The binder covered a largely hydrophobic patch of its target, a COG2929 protein from an Anaerolineales bacterium. Aromatic and aliphatic side chains from helix and strands formed this surface, and loops with exposed backbone groups and a few acidic residues bordered it.

Target sequence: MNEIYHYQGINFEWDAEKDYHNQKKHGVQFRSACDLFFDPFLMTDEDWFVEGERRHHVIGITKNWQIMFVAFVWRGETIRLISARIATNIERKRYERG

The binder was a nanobody, numbered here sequentially along its chain, that began as: QVQLVESGGGLVQPGGSLRLSCAASGFTFRKYPMSWVRQAPGEGFEWVSSILGRDLRFDGDSAKGRFTTSRDDAKNTLYLQMSNLQPEDTGVYYCATGTGIGSVDGLGSWGQGTQVTVSS

Co-folded model of the target and the binder:
């Protein structure tokens, strides 16, 4: 079941079951991860192709002061969240160096 | 207060290029997502592109492959590099604060626009 969330001029969506499993695995709700897109220091990481689809990756900080690594895809003009987790030490250092 | 001033528009032949600039003042530029929007004669507003954070770009269908949005936070300036321009790209180009991905509903302050005319 798709969840839809409009936040600060961006339409976000995600699969509710993936959000549940992401929360169990990583302790992160997708709704909370949406804040990251408005981090002024948000940075891209390398895109991956999965089953013919370009998956974008970003590193940023949420309101809870967590540096997160988030994967998403475009669906038309909507950001579809795929996964969200706390950044690794290497990813955090890349974000902090800028 | 917040000011956004677009420049760099003009008349260009099909296939040509232009670089638009948007000078920002009255706010902390680097803290805001920024967007380009355009309006063709007699049409509504069309979101062109947005840039979030340092380098995350979202491009509308009309911009993909031809236009590149960038920002220089040290100069408080947003840029739109346009290439392979066609008559359909004719219109007034605005910069705006915020994200307008897919629509203009999320945008905050707007500039007054710069005219781009592409004619054969």
């Amino acid at each position: 079941m798709n969840e839809i969330y409009h936040y600060q001029g961006i339409n976000f969506e995600w699969d509710a079951e993936k959000d549940y499993h992401n929360q169990k695995k990583h302790g992160v709700q997708f709704r909370s991860a949406c804040d990251l897109f408005f981090d002024p220091f948000l940075m891209t990481d390398e895109d991956w192709f999965v089953e013919g689809e370009r998956r974008h990756h970003v590193i940023g900080i949420t309101k809870n002061w967590q540096i997160m690594f988030v994967a998403f895809v475009w669906r038309g003009e909507t950001i579809r969240l795929i996964s969200a987790r706390i950044a690794t030490n290497i990813e955090r250092k890349r974000y902090e160096r800028g | 207060q917040v000011q956004l001033v677009e420049s760099g528009g003009g008349l260009v032949q099909p296939g040509g290029s232009l670089r638009l600039s948007c000078a920002a003042s009255g706010f902390t530029f680097r803290k805001y997502p920024m967007s380009w929007v355009r309006q063709a004669p007699g049409e509504g507003f069309e979101w062109v592109s947005s840039i979030l954070g340092r380098d995350l770009r979202f491009d509308g269908d009309s911009a993909k492959g031809r236009f590149t949005t960038s920002r220089d936070d040290a100069k408080n300036t947003l840029y739109l590099q346009m290439s392979n321009l066609q008559p359909e790209d004719t219109g007034v180009y605005y910069c705006a604060t915020g994200t307008g991905i897919g629509s203009v509903d999320g945008l905050g302050s707007w500039g007054q626009g710069t005219q781009v005319t592409v004619s054969s």

All the structures and binding effects described here were computed, so however reasonable they look, they remain unmeasured predictions. Each round made one mutation in the template, meaning the best design up to that point.

## Round 1: P33F

P33 in the binder's CDR1, which rested against target F38, was changed to phenylalanine. The variant was predicted to bind more weakly and was set aside. It could not be placed reliably on the target. Two aromatic rings can pair well, but a space suited to proline may have been too small for that.

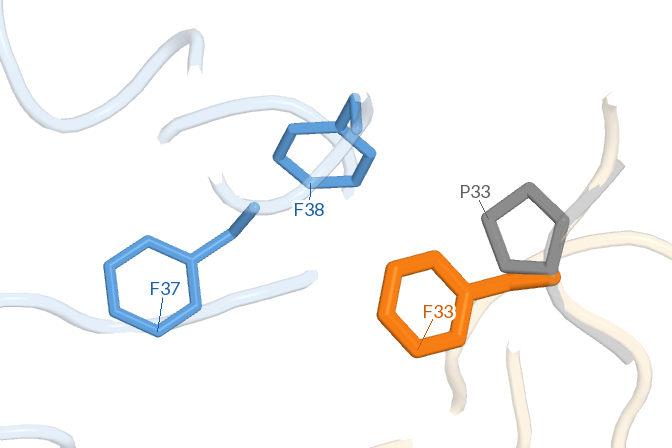
P33F overlaid on the template's pose near target F37 and F38, with the old side chain gray, the new one orange and target residues blue. Each close-up shows one of several predicted models, with close polar atoms joined by dashes; only those that persist from model to model count as bonds in the text.

## Round 2: P33E

Glutamate was tried in place of the same proline, beside target F38. Predicted binding was essentially unchanged, and the template kept P33. E33 also lay against F38, suggesting that a flexible side chain's methylene groups could stand in for the proline ring.

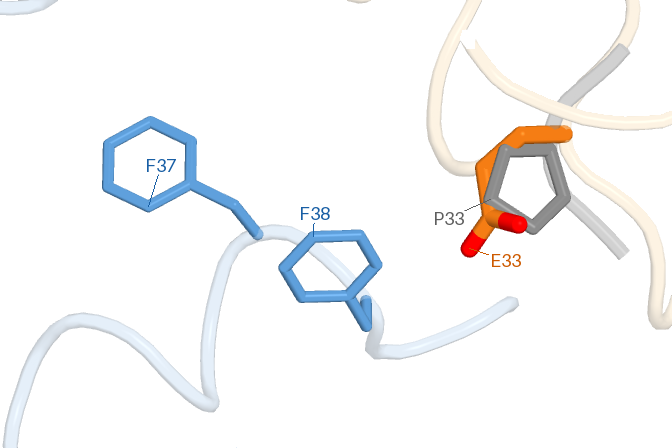
P33E beside target F37 and F38.

## Round 3: R54P

Proline replaced R54 in CDR2. The arginine had touched target F41, L42 and G98 and hydrogen-bonded to the backbones of F41 and Y95, while its own backbone paired with that of L42. This design was predicted to bind more weakly, and no dependable pose emerged. Proline has neither a backbone NH nor a long polar side chain, and either loss could have mattered.

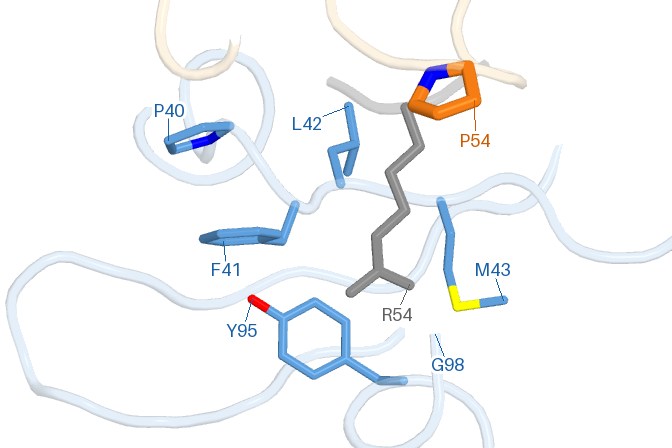
R54P overlaid on the template's pose, with target P40 to M43, Y95 and G98.

## Round 4: T99P

In CDR3, T99 touched target I10 and hydrogen-bonded to the backbone of Q8. With proline in its place, the nanobody was predicted to bind more tightly, and T99P entered the template. P99 gave up the hydrogen bond and settled against target G9, I10 and F38. Added nonpolar contact, perhaps with a stiffer loop, apparently outweighed the lost bond.

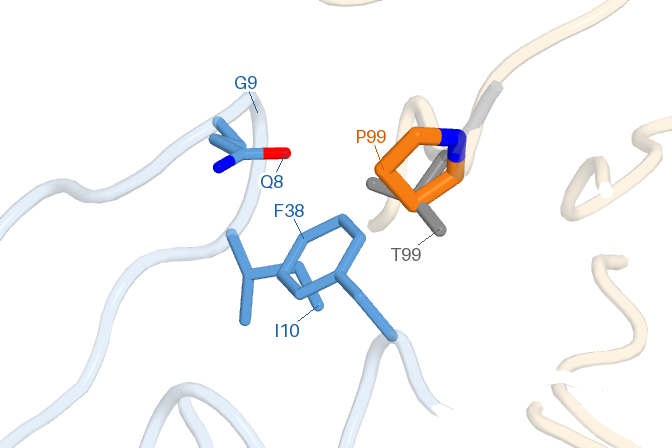
T99P among target Q8, G9, I10 and F38.

## Round 5: L52W

L52 in CDR2, which sat against F37 on a target helix, was enlarged to tryptophan. The result was predicted to bind much more weakly, so leucine stayed. No trustworthy placement was found, possibly because the indole was too bulky to let CDR2 seat on the hydrophobic patch.

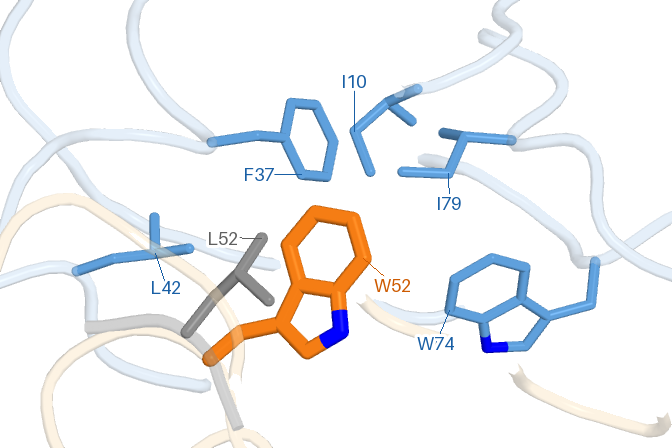
L52W with target I10, F37, L42, W74 and I79.

## Round 6: K31Y

K31 in CDR1 only grazed target P40 and was exchanged for tyrosine. The variant was predicted to bind much more tightly and became the template, now carrying both K31Y and T99P. Y31 made fuller contact with P40. Aromatic rings stack well on proline, which probably made tyrosine a better partner for this loop than a mobile, charged lysine.

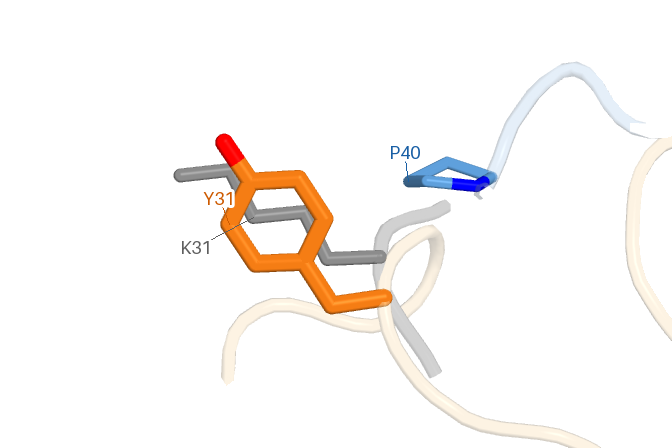
K31Y next to target P40.

## Round 7: R54L

Leucine was substituted for binder R54. In the updated template, the arginine still touched target F41, L42 and G98 and paired with the L42 backbone, but its other hydrogen bond went to the backbone of G98. The leucine design was predicted to bind far more weakly and had no reliable pose. Hydrophobic character alone seemed unable to replace arginine's reach and hydrogen bonding.

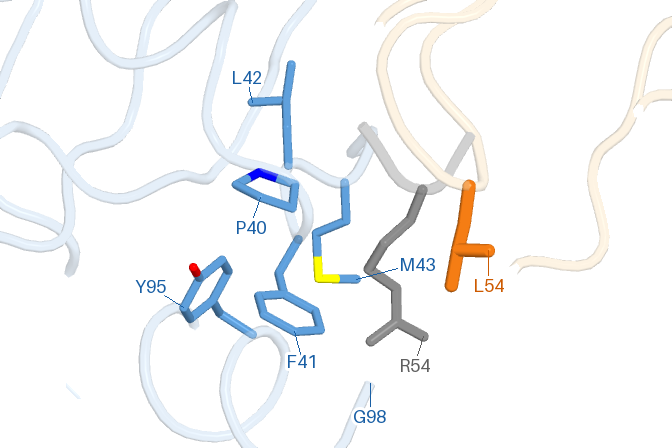
R54L superimposed on the template's pose near target P40 to M43, Y95 and G98.

## Round 8: R54T

The same arginine, spanning target F41, L42 and G98, was next changed to threonine. This variant too was predicted to bind much more weakly, and its position on the target was uncertain. Threonine can form hydrogen bonds, but it was probably too short to reach the target's C-terminal G98.

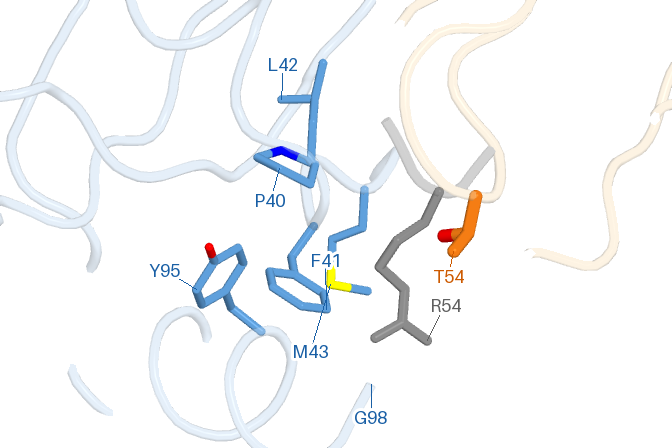
R54T laid onto the template's pose, with target P40 to M43, Y95 and G98.

## Round 9: R30K

R30 in CDR1, in light contact with target P40 and F41, became lysine. The nanobody was predicted to bind more weakly, and R30 was retained. K30 kept the positive charge but brushed only P40. Arginine's flat guanidinium group may have suited the F41 ring better, although such faint contacts offered only a thin explanation.

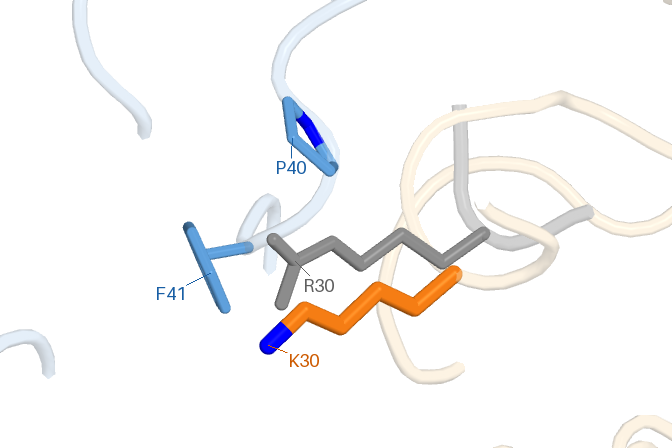
R30K near target P40 and F41.

## Round 10: S103P

Proline was introduced at S103 in CDR3, where serine lay against target E77. The mutation gave a design predicted to bind far more weakly. P103 only skimmed E77, and binder P33 lost its contact with target F38. That distant loss suggested that proline had reshaped CDR3 and shifted how the nanobody sat.

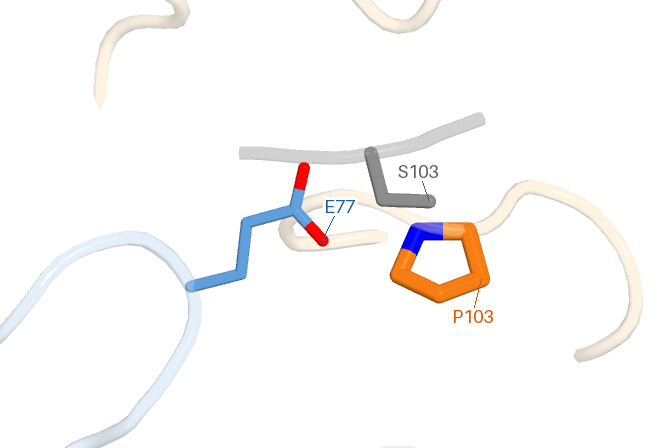
S103P beside target E77.

## Round 11: G102R

Neighboring G102, which lightly touched G76 and E77 in a target loop, was changed to arginine. The variant was predicted to bind much more weakly. R102 met E77 and hydrogen-bonded to the G76 backbone, but contacts disappeared between binder W47 and target W74, binder R54 and target L42, and binder D55 and target M43. Making room for arginine probably disturbed the rest of the interface.

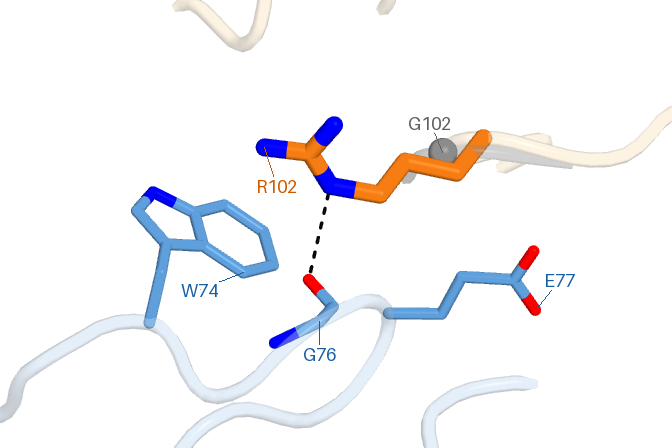
G102R with target W74, G76 and E77.

## Round 12: R54Y

Tyrosine took the place of binder R54, which lay along target F41 and L42 and reached G98. The design was predicted to bind far more weakly, with no convincing bound arrangement. A large side chain with a polar tip was evidently not enough. Taken with proline, leucine and threonine, this pointed to a need for arginine's combination of length, flexibility and charged hydrogen-bond donors.

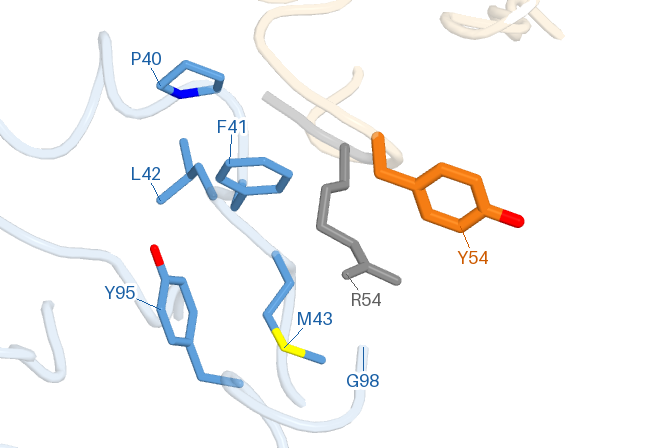
R54Y overlaid on the template's pose alongside target P40 to M43, Y95 and G98.

## Round 13: L52V

Binder L52, resting on target F37, was shortened to valine. The nanobody was predicted to bind more weakly. V52 still met F37, and binder P99 and I101 gained contacts with target F38 and I79, respectively. However, binder D55 lost target M43 and binder L56 lost target L42. Since both tryptophan and valine fell short, leucine seemed to be the size that best seated CDR2.

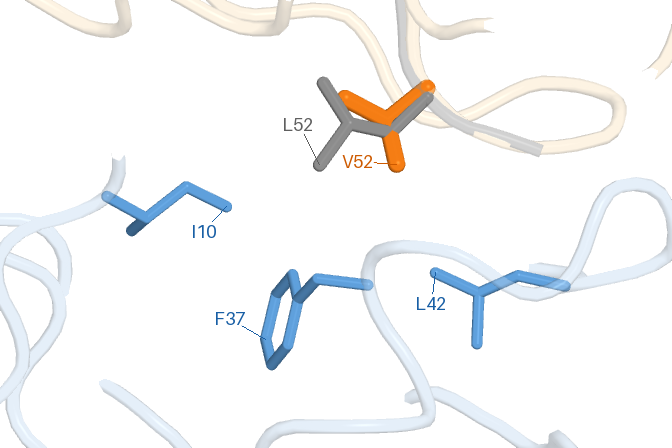
L52V among target I10, F37 and L42.

## Round 14: D55L

D55 in CDR2 touched target M43 and T44, hydrogen-bonding to both the side chain and backbone of T44. When it was mutated to leucine, the design was predicted to bind much more weakly and could not be positioned with confidence. Leucine's side chain forms no hydrogen bonds, so the likely cause was the loss of a polar anchor on the target strand.

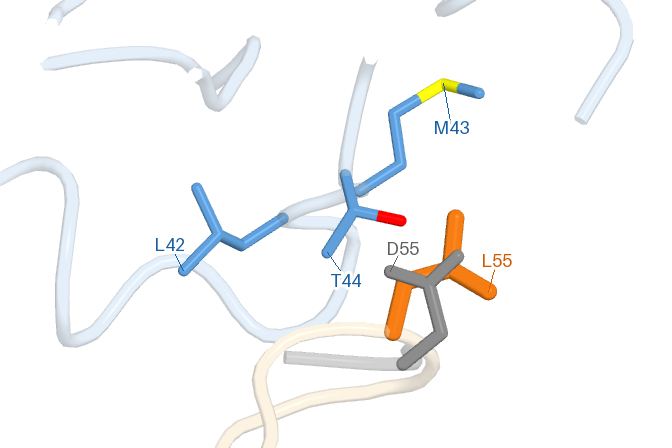
D55L laid onto the template's pose near target L42, M43 and T44.

## Round 15: P99L

Leucine replaced binder P99, which in this template contacted target G9 and I10. The variant was predicted to bind far more weakly, and proline stayed. The nanobody adopted a different pose, with L99 against target L42. Proline's compact ring may have fitted the original site and held CDR3 in shape in a way the longer leucine could not.

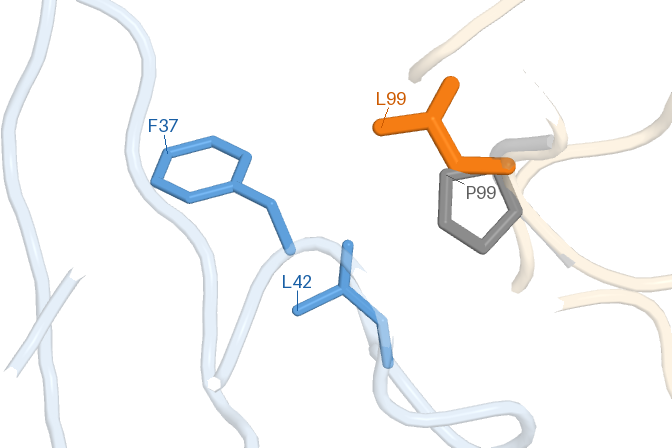
P99L with target F37 and L42, the template laid onto the variant's pose.

## Round 16: G53D

G53 in CDR2 sat just within reach of target D39, P40 and L42. With aspartate there, the nanobody was predicted to bind much more weakly, and its placement was unresolved. The added side chain may have crowded the target loop, been repelled by D39, or disfavored a backbone shape that glycine allowed.

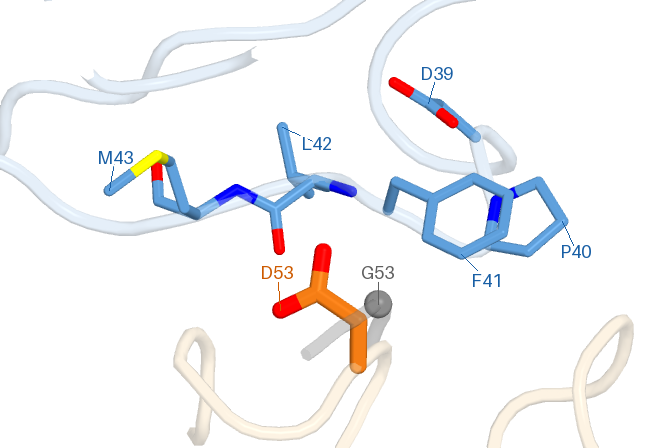
G53D superimposed on the template's pose beside target D39 to M43.

## Round 17: G102F

Phenylalanine was tried at binder G102, at the edge of target G76 and E77. This design was predicted to bind far more weakly. F102 lay against target W74, G76 and E77, and binder R30 made closer contact with target F41, so the contacts did not explain the result. As arginine had also fared poorly, CDR3 may have depended on glycine's small size or backbone freedom.

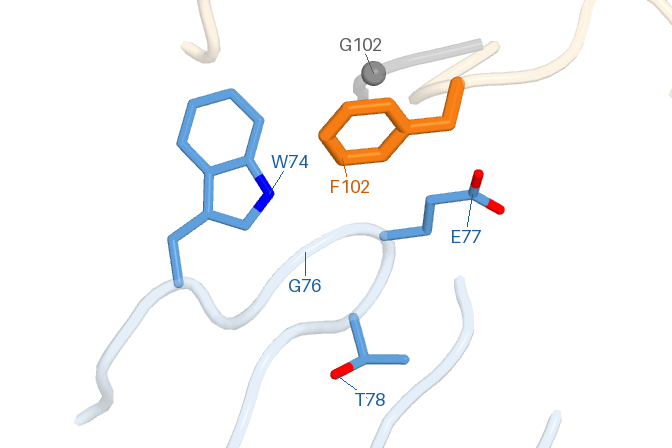
G102F near target W74, G76, E77 and T78.

## The resulting design

The best design was the template from round 6, carrying K31Y and T99P. It was predicted to bind much more tightly than the starting nanobody, with moderate confidence in the modelled interface.

Final sequence: QVQLVESGGGLVQPGGSLRLSCAASGFTFRYYPMSWVRQAPGEGFEWVSSILGRDLRFDGDSAKGRFTTSRDDAKNTLYLQMSNLQPEDTGVYYCATGPGIGSVDGLGSWGQGTQVTVSS

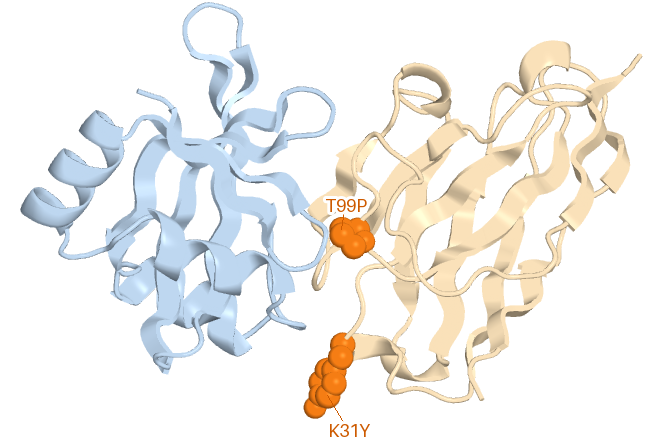
The whole final complex, with the target pale blue, the binder pale orange and the K31Y and T99P side chains as orange spheres.

## What this target wanted

The predictions favored a nonpolar center built largely around CDR2. Binder L52 and L56 covered target F37, with L56 extending to L42, T44, V58 and F72. Binder F58 met target F72, W74 and I79, while framework W47 and CDR3 I101 also leaned on target W74. Of these binder residues only L52 was varied, and leucine did better than a larger or smaller side chain. The case for the others rested on their modelled contacts.

Beside that center, the predictions favored polar anchors: arginine at binder position 54, linking the target's L42 loop to G98, and aspartate at 55, bonding to target T44. The gains came from rings, with tyrosine at 31 against target P40 and proline at 99 against target G9 and I10. Binder position 33 accepted proline or glutamate beside target F38, and arginine was preferred to lysine at 30.

The changes to avoid, on these predictions, were replacing R54, making D55 hydrophobic, putting aromatic bulk at binder position 33 or 52, and introducing leucine at 99 or proline at 103. The binder's glycines at 53 and 102 were best left alone, even though they made little contact with the target.